# Shaping a nanobody against a Salmonella protein

Our target was a Salmonella enterica protein containing an alpha-glutamyl/putrescinyl thymine pyrophosphorylase clade 3 domain, and the sequence here may be just one domain of it.

Target: MSYINWVESFGDHVGLISHYENTYPDRKQRFRVLYKSMNNVLRFGRTAKFDFLTMLEKLNIMDIEADSTYMAEATGPRRGANLLFGGSTSNIYSTTLLENWVSELDSYLNVGMQVMEDSLCNWQKSPERFIRFRG

Starting nanobody: QVQLQESGGGLVQAGGSLRLSCAASGSISDFDILGWYRQAPGKQRELVAVIILIFLMYADSVKGRFTISRDNAKNTVYLQMDSLRPEDTAVYYCNALRLGTRLLAYWGQGTQVTVSS

In silico complex, binder last:
Amino acid sequence: MSYINWVESFGDHVGLISHYENTYPDRKQRFRVLYKSMNNVLRFGRTAKFDFLTMLEKLNIMDIEADSTYMAEATGPRRGANLLFGGSTSNIYSTTLLENWVSELDSYLNVGMQVMEDSLCNWQKSPERFIRFRG
Amino acid sequence: QVQLQESGGGLVQAGGSLRLSCAASGSISDFDILGWYRQAPGKQRELVAVIILIFLMYADSVKGRFTISRDNAKNTVYLQMDSLRPEDTAVYYCNALRLGTRLLAYWGQGTQVTVSS
Repeated sequence: MSYINWVESFGDHVGLISHYENTYPDRKQRFRVLYKSMNNVLRFGRTAKFDFLTMLEKLNIMDIEADSTYMAEATGPRRGANLLFGGSTSNIYSTTLLENWVSELDSYLNVGMQVMEDSLCNWQKSPERFIRFRG
Repeated sequence: QVQLQESGGGLVQAGGSLRLSCAASGSISDFDILGWYRQAPGKQRELVAVIILIFLMYADSVKGRFTISRDNAKNTVYLQMDSLRPEDTAVYYCNALRLGTRLLAYWGQGTQVTVSS
């Protein structure tokens, strides 16, 4: 379905926001349900969904928060997580395990999953620097 | 067990500078992440600056004013704090993380920084 048709299924943007904020009390649950509901929206791949929803949070348009990096559907953050925890961008570990480790790390850093996702994606762009640092 | 000991805190006027040091009882090269956090009265602990392997991250509130660095030969992590403001007043904690199948975390005891107006 188109983005416009998806919004119109809630009436309008105000109706969409009200639906999720009234139905789901937890900010992270709202993000996850929204992310999944957009699976059928044309031209919204994983990156577009993640970036769109995190933008709504940053602009205070909607009270949501990313619950994970959604790295199972993205190459950049997945490569970054394998590099950070495994020393190589190769897919050694399951994305479930990597997401758990990223979440545990953020319990110390406390920067949030959007910042973690962006950082992991940026770090994987210079993998040789990680290899030289560790070895 | 690795022990971390902060020093260099104190009272300073706004606009002034301080350099915090965090001395480790073992090699800091064994850690993947080294950083400084702070906690003001009645607030949650927040990240100030961290070295993640070779990458640096800073809180937006301190970018351009604070600099994190390390000296592996001295097993010491530093936080250079310039252009200090009263809102930088907090207890500053050093932290070291070793990544792996189980994350290991070590904290210092904290050093008080007080910035007067």

Let's look at the site, which was largely helical and hydrophobic. The nanobody's CDR2 lay against target W123, R129, F130 and F133, and its CDR3 against L84, F85, E104, L105 and Y108. Framework residues Y37 and L47 together covered target Y108, L109 and V111. In CDR1, I33 met target L105, and D32 formed a salt bridge with target R134.

The structures and binding effects are all a model's educated guesses, not measurements. Numbering runs sequentially along each chain, with no antibody scheme. Every change was made in the nanobody, and each mutant was compared with the template, the best design up to then.

## 1. V50P, L53F and G100Q

We began with V50P and L53F in CDR2 and G100Q in CDR3, which together were predicted to impair binding severely. In the template, L53 rested on target F130 and F133, while V50 only grazed target L109, and G100 target W101. The mutant could not be placed reliably. Proline may have distorted the backbone, or phenylalanine crowded the site, but we could not separate the causes.

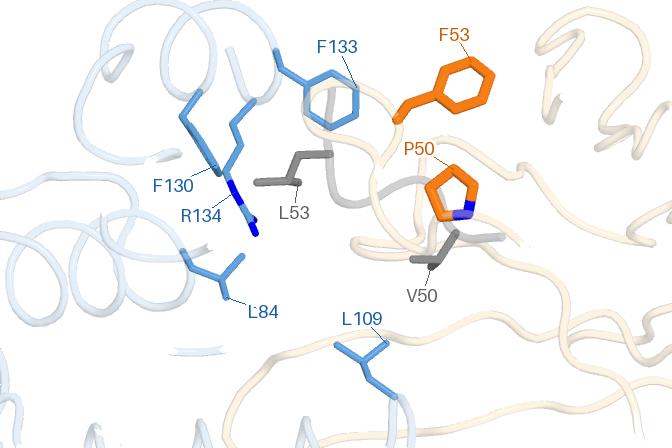
L53F and V50P near target L84, L109, F130, F133 and R134, with the mutant laid onto the template's pose, old side chains in gray, new ones in orange and target residues in blue. These views use one predicted model apiece and draw its polar contacts as dashes; the discussion ignores those that don't recur across predictions.

## 2. L103M

L103M, in CDR3, was predicted to improve binding. Leucine had lain against target E104, L105 and Y108. Methionine kept these and also reached F85, plausibly because it is longer and more flexible. Nanobody L53 also picked up target L84. This mutant became the template.

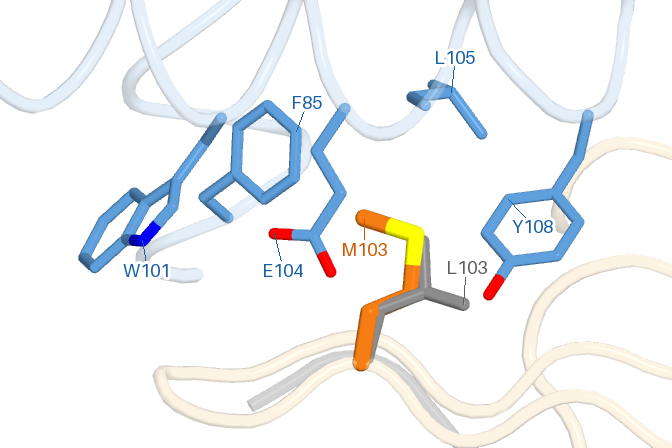
L103M among target F85, W101, E104, L105 and Y108.

## 3. F55I

With F55I in CDR2, the design came out far behind in the prediction. The ring had spanned target W123 and F130, whereas isoleucine held only F130, and nanobody L47 slipped off target L109. Hydrophobicity alone was apparently not enough: reaching both aromatics seemed to take a broad side chain.

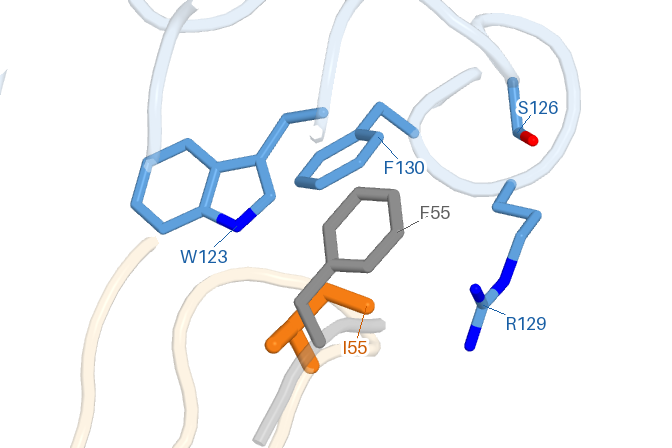
F55I beside target W123, S126, R129 and F130.

## 4. L53D, L99I and G100D

L53D in CDR2, with L99I and G100D in CDR3, was predicted to be strongly deleterious. No trustworthy pose emerged. L53 had sat against target L84 and F130, and L99 against target L84 and F85. Burying an aspartate among such residues is usually costly, though the reshaped side chain at 99 or the lost glycine could also have mattered.

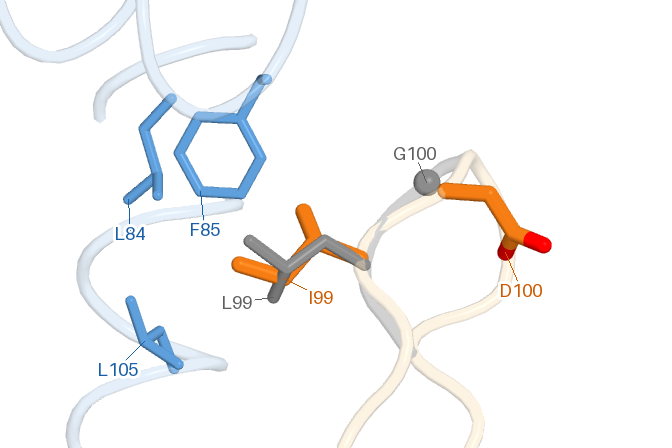
L99I and G100D near target L84, F85 and L105.

## 5. L53F, M57F and G100Y

Next came three aromatics, L53F and M57F in CDR2 and G100Y in CDR3, and the mutant fell far behind in the prediction. Its position on the target was uncertain. L53 already fitted against target L84 and F130, and M57 against target W123, so there may have been no room for rings. Like mutants 1 and 4, it also gave up G100, whose flexibility the loop may have needed.

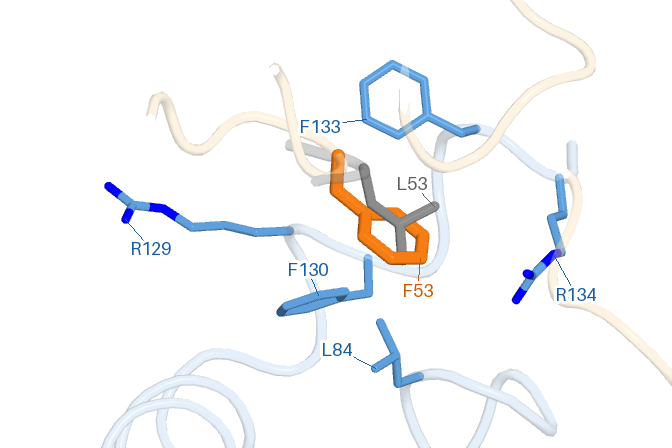
L53F beside target L84, R129, F130, F133 and R134.

## 6. L99S

On its own, L99S in CDR3 was predicted to impair binding greatly. Leucine had covered target L84 and F85, and with serine the model found no convincing arrangement. A small polar side chain presumably left that oily patch exposed, which suggested L99 was an anchor.

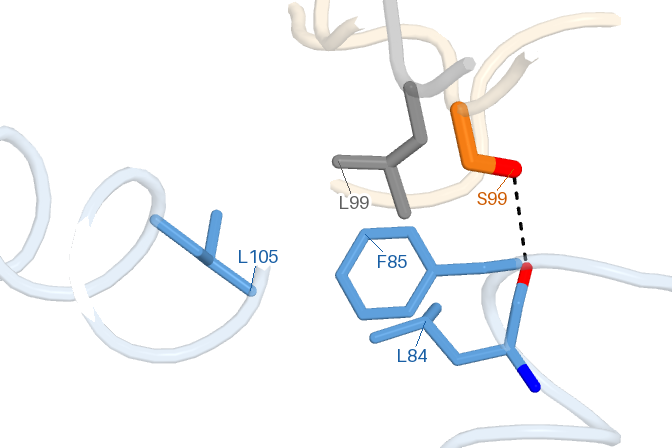
L99S near target L84, F85 and L105.

## 7. I52L, I54L and L97A

The prediction put I52L and I54L in CDR2, combined with L97A in CDR3, far behind the template. The nanobody shifted. Residue 52 kept target W123 and added L84 and L105, while residue 54 kept target F133 but traded R129 for F130 and I131. Alanine at 97 still met target Y108. Meanwhile, nanobody I33 lost target L105, Y37 lost target L109, and R45 lost a backbone hydrogen bond to target N110. The new contacts apparently did not make up for the old fit.

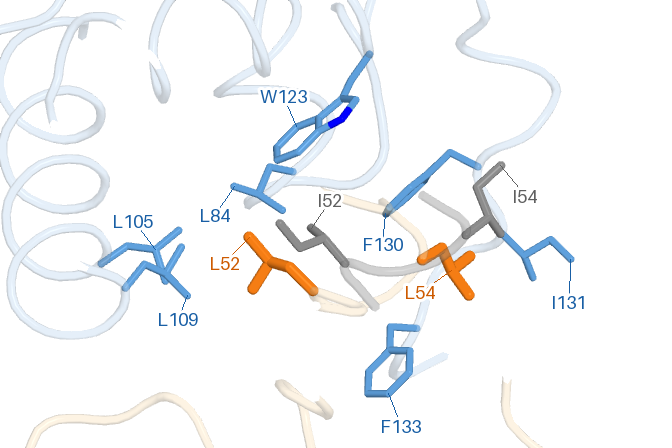
I52L and I54L among target L84, L105, L109, W123, F130, I131 and F133.

## 8. D30S, I54V and T101A

D30S in CDR1, I54V in CDR2 and T101A in CDR3 were together predicted to be beneficial. Residue 30 had no lasting target contact in either form, and residue 101 only brushed target W101. Valine at 54 kept isoleucine's contacts with target R129 and F133 and added a backbone hydrogen bond to R129, which nanobody F55 now touched too. The smaller side chain may have let CDR2 settle closer, although no mutant tested it alone. All three changes entered the template.

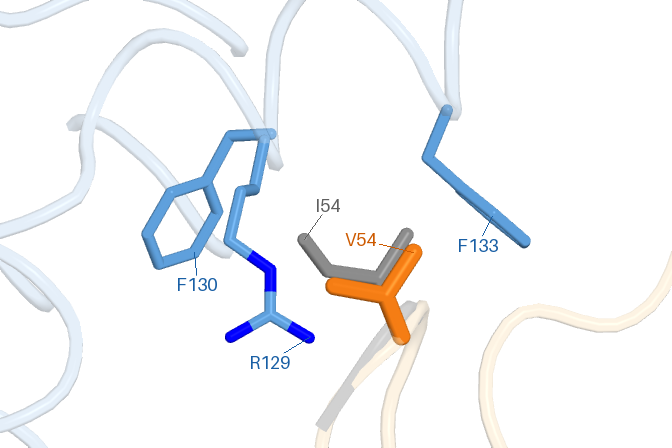
I54V against target R129, F130 and F133.

## 9. D32E

Lengthening the CDR1 acid with D32E was predicted to be neutral. The salt bridge to target R134 survived, so either length seemed to serve. Nanobody M57 gained target V111, while L47 lost target L109 and V111, and R45 lost its bond to target N110. The template kept D32.

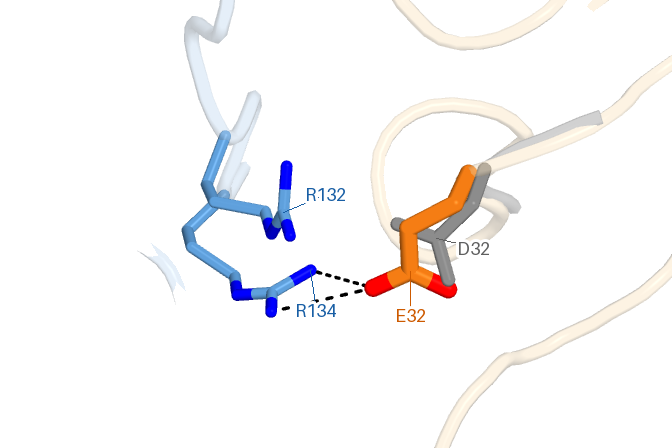
D32E near target R132 and R134.

## 10. M103L

Restoring leucine in CDR3 with M103L left predicted binding about the same. Residue 103 swapped target F85 for Y108 and kept E104 and L105. Nanobody R70 reached target F133, while L53 lost target R134, and the hydrogen bonds from R45 to target N110 and from V54 to target R129 disappeared. Methionine's earlier advantage thus seemed to depend on its background, for reasons the contacts did not make clear. M103 stayed.

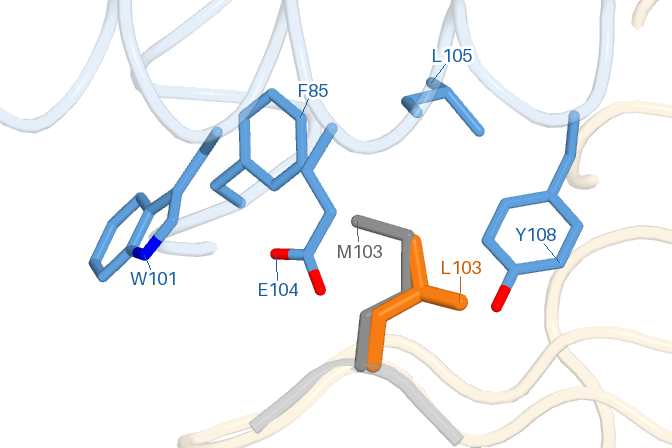
M103L among target F85, W101, E104, L105 and Y108.

## 11. S30D, L53G and M103L

Combining S30D in CDR1, L53G in CDR2 and M103L in CDR3 was predicted to be highly deleterious. L53 had nestled among target L84, F130, F133 and R134, whereas glycine merely skimmed the phenylalanines. Its neighbor V54 lost target F133 and the bond to R129. Since M103L alone had been neutral and residue 30 made no steady contact, the missing side chain at 53 was the likeliest cause, though not an isolated one.

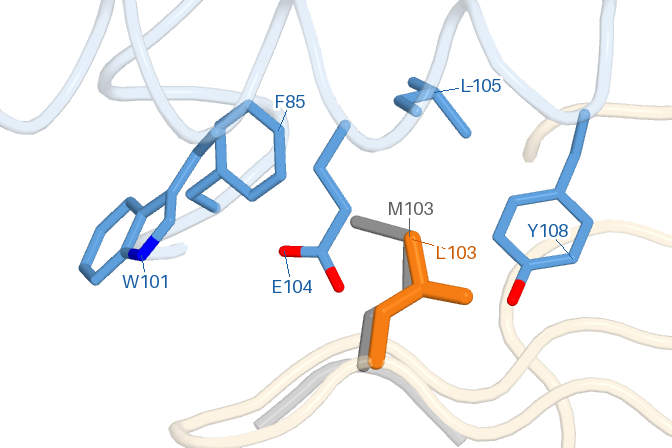
M103L in this mutant, near target F85, W101, E104, L105 and Y108.

## 12. L97Y

L97Y, in CDR3, was predicted to impair binding badly. Leucine had leaned on target Y108, and with tyrosine the model could not settle on a pose. That target ring was also flanked by nanobody Y37 and A105, so another ring may simply not have fitted.

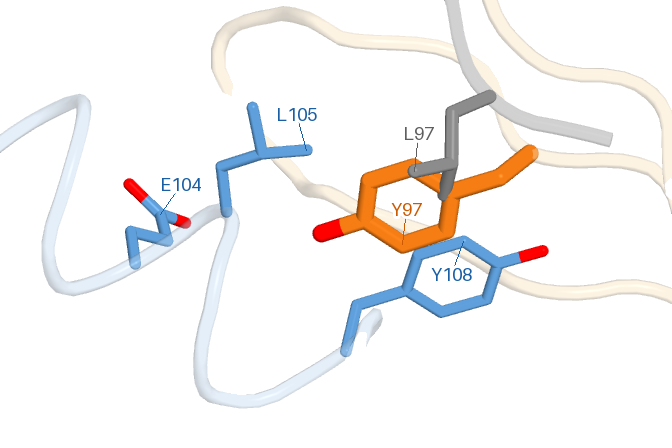
L97Y beside target E104, L105 and Y108.

## 13. V54N

The CDR2 change V54N came out far behind in the prediction. Valine's contacts with target R129 and F133 vanished, hydrogen bond included, and asparagine only grazed target F130 and I131. Nanobody D32 lost its salt bridge, L53 lost target F133, and L47 lost target V111. A polar amide probably suited this spot less than compact valine or isoleucine.

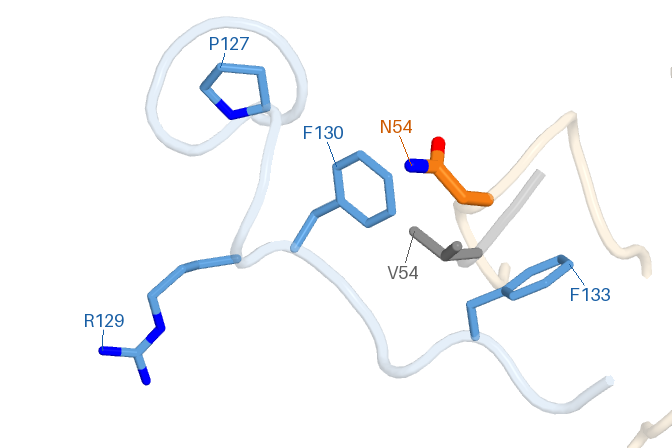
V54N near target P127, R129, F130 and F133.

## 14. I52L

I52L, now alone in CDR2, was predicted to be strongly deleterious. Both isomers touched target W123, and the visible loss was next door, where nanobody L53 left target L84. That hardly explained so large an effect, though isoleucine's branch near the backbone may have helped hold the loop's shape. This change could also have contributed to the result for mutant 7.

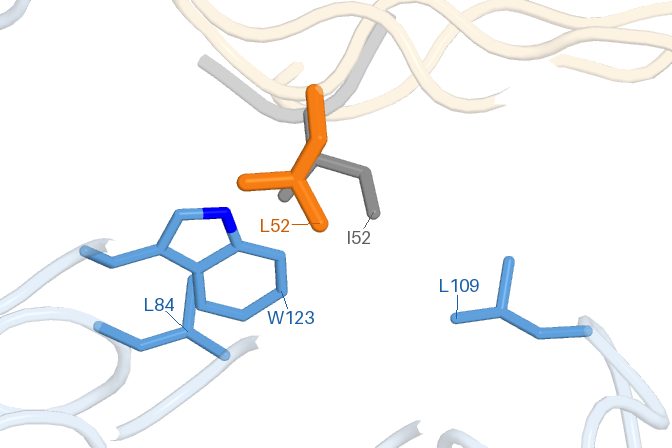
I52L near target L84, L109 and W123.

## 15. L97V

Shortening a CDR3 side chain with L97V put the design far behind in the prediction. Residue 97 lost steady contact with target Y108. Nanobody Y37 exchanged its packing against Y108 for a hydrogen bond to that residue's backbone, and L47 lost target L109. Alanine had reached Y108 in mutant 7, but in a shifted pose, so leucine's length and shape seemed to suit the template's arrangement.

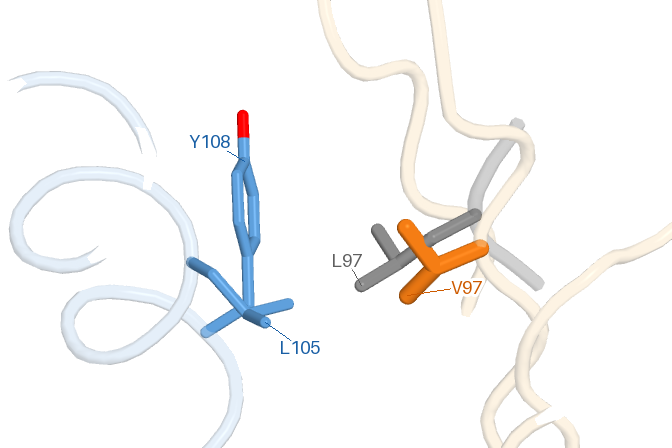
L97V near target L105 and Y108.

## 16. I33L, L97W and M103E

I33L in CDR1, with L97W and M103E in CDR3, was predicted to impair binding severely. The model gave no dependable placement. I33 had touched target L105, L97 target Y108, and M103 target F85, E104 and L105. Tryptophan may have crowded position 97, as tyrosine seemed to, and glutamate may have been repelled by target E104, but the blame could not be divided.

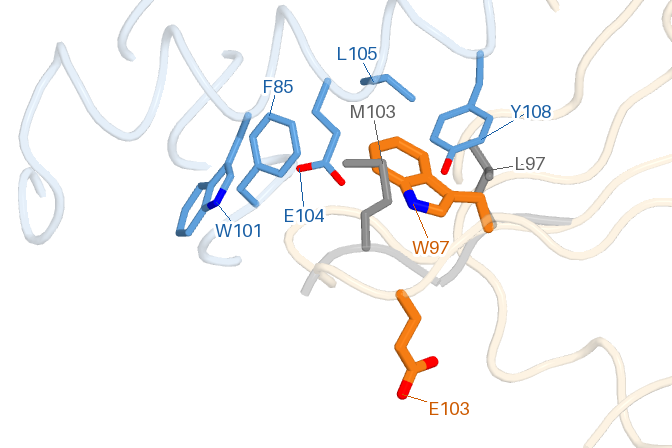
M103E and L97W near target F85, W101, E104, L105 and Y108, with the mutant laid onto the template's pose.

## 17. V50M

V50M, in CDR2, was predicted to be highly deleterious. Valine had only brushed target L109, while methionine lightly touched target L84 and F85 in a displaced pose. Nanobody D32 lost its salt bridge, and Y37 lost target Y108 and L109. The longer side chain probably pushed the partners out of register, so a light contact had not meant spare room.

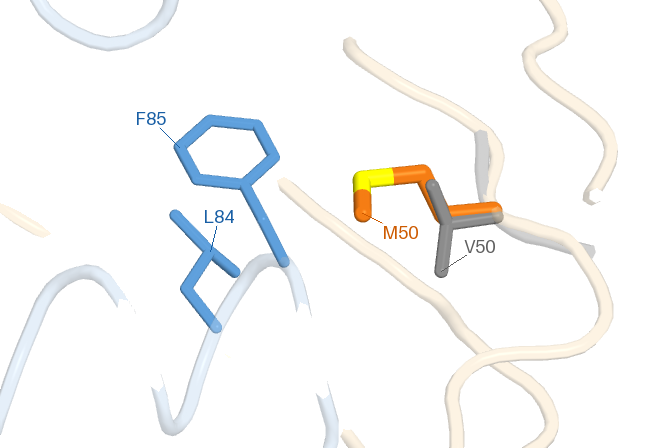
V50M near target L84 and F85, with the template laid onto the mutant's pose.

## What this target wants

The best design was mutant 8, carrying D30S, I54V, T101A and L103M. It came out far ahead of the starting nanobody in the prediction, with a confidently modelled interface.

Final nanobody: QVQLQESGGGLVQAGGSLRLSCAASGSISSFDILGWYRQAPGKQRELVAVIILVFLMYADSVKGRFTISRDNAKNTVYLQMDSLRPEDTAVYYCNALRLGARMLAYWGQGTQVTVSS

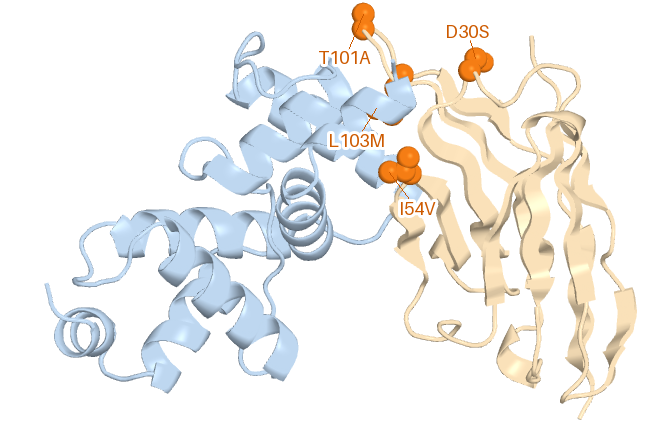
The whole final complex, with the target in pale blue, the nanobody in pale orange and the side chains that differ from the start as orange spheres.

So what should you take away? In CDR2, the predictions favored closely fitted hydrophobic side chains: isoleucine at 52 against target W123, leucine at 53 among target L84, F130 and F133, a compact valine at 54 against target R129 and F133, and phenylalanine at 55 spanning target W123 and F130. In CDR3, they favored leucine at 97 for target Y108, leucine at 99 for target L84 and F85, and methionine or leucine at 103 over target L105.

Around that core, either acid at 32 paired with target R134. Nanobody I33 and M57 and framework Y37, R45 and L47 completed the interface, though none was changed alone.

The predictions argued against polar side chains at 54 and 99, a longer one at 50, and a ring or a shorter one at 97. Every mutant that replaced L53 or G100 also fell far behind, always with other changes present. Above all, the modelled site favored exact shape over hydrophobic bulk, down to the difference between isoleucine and leucine at 52.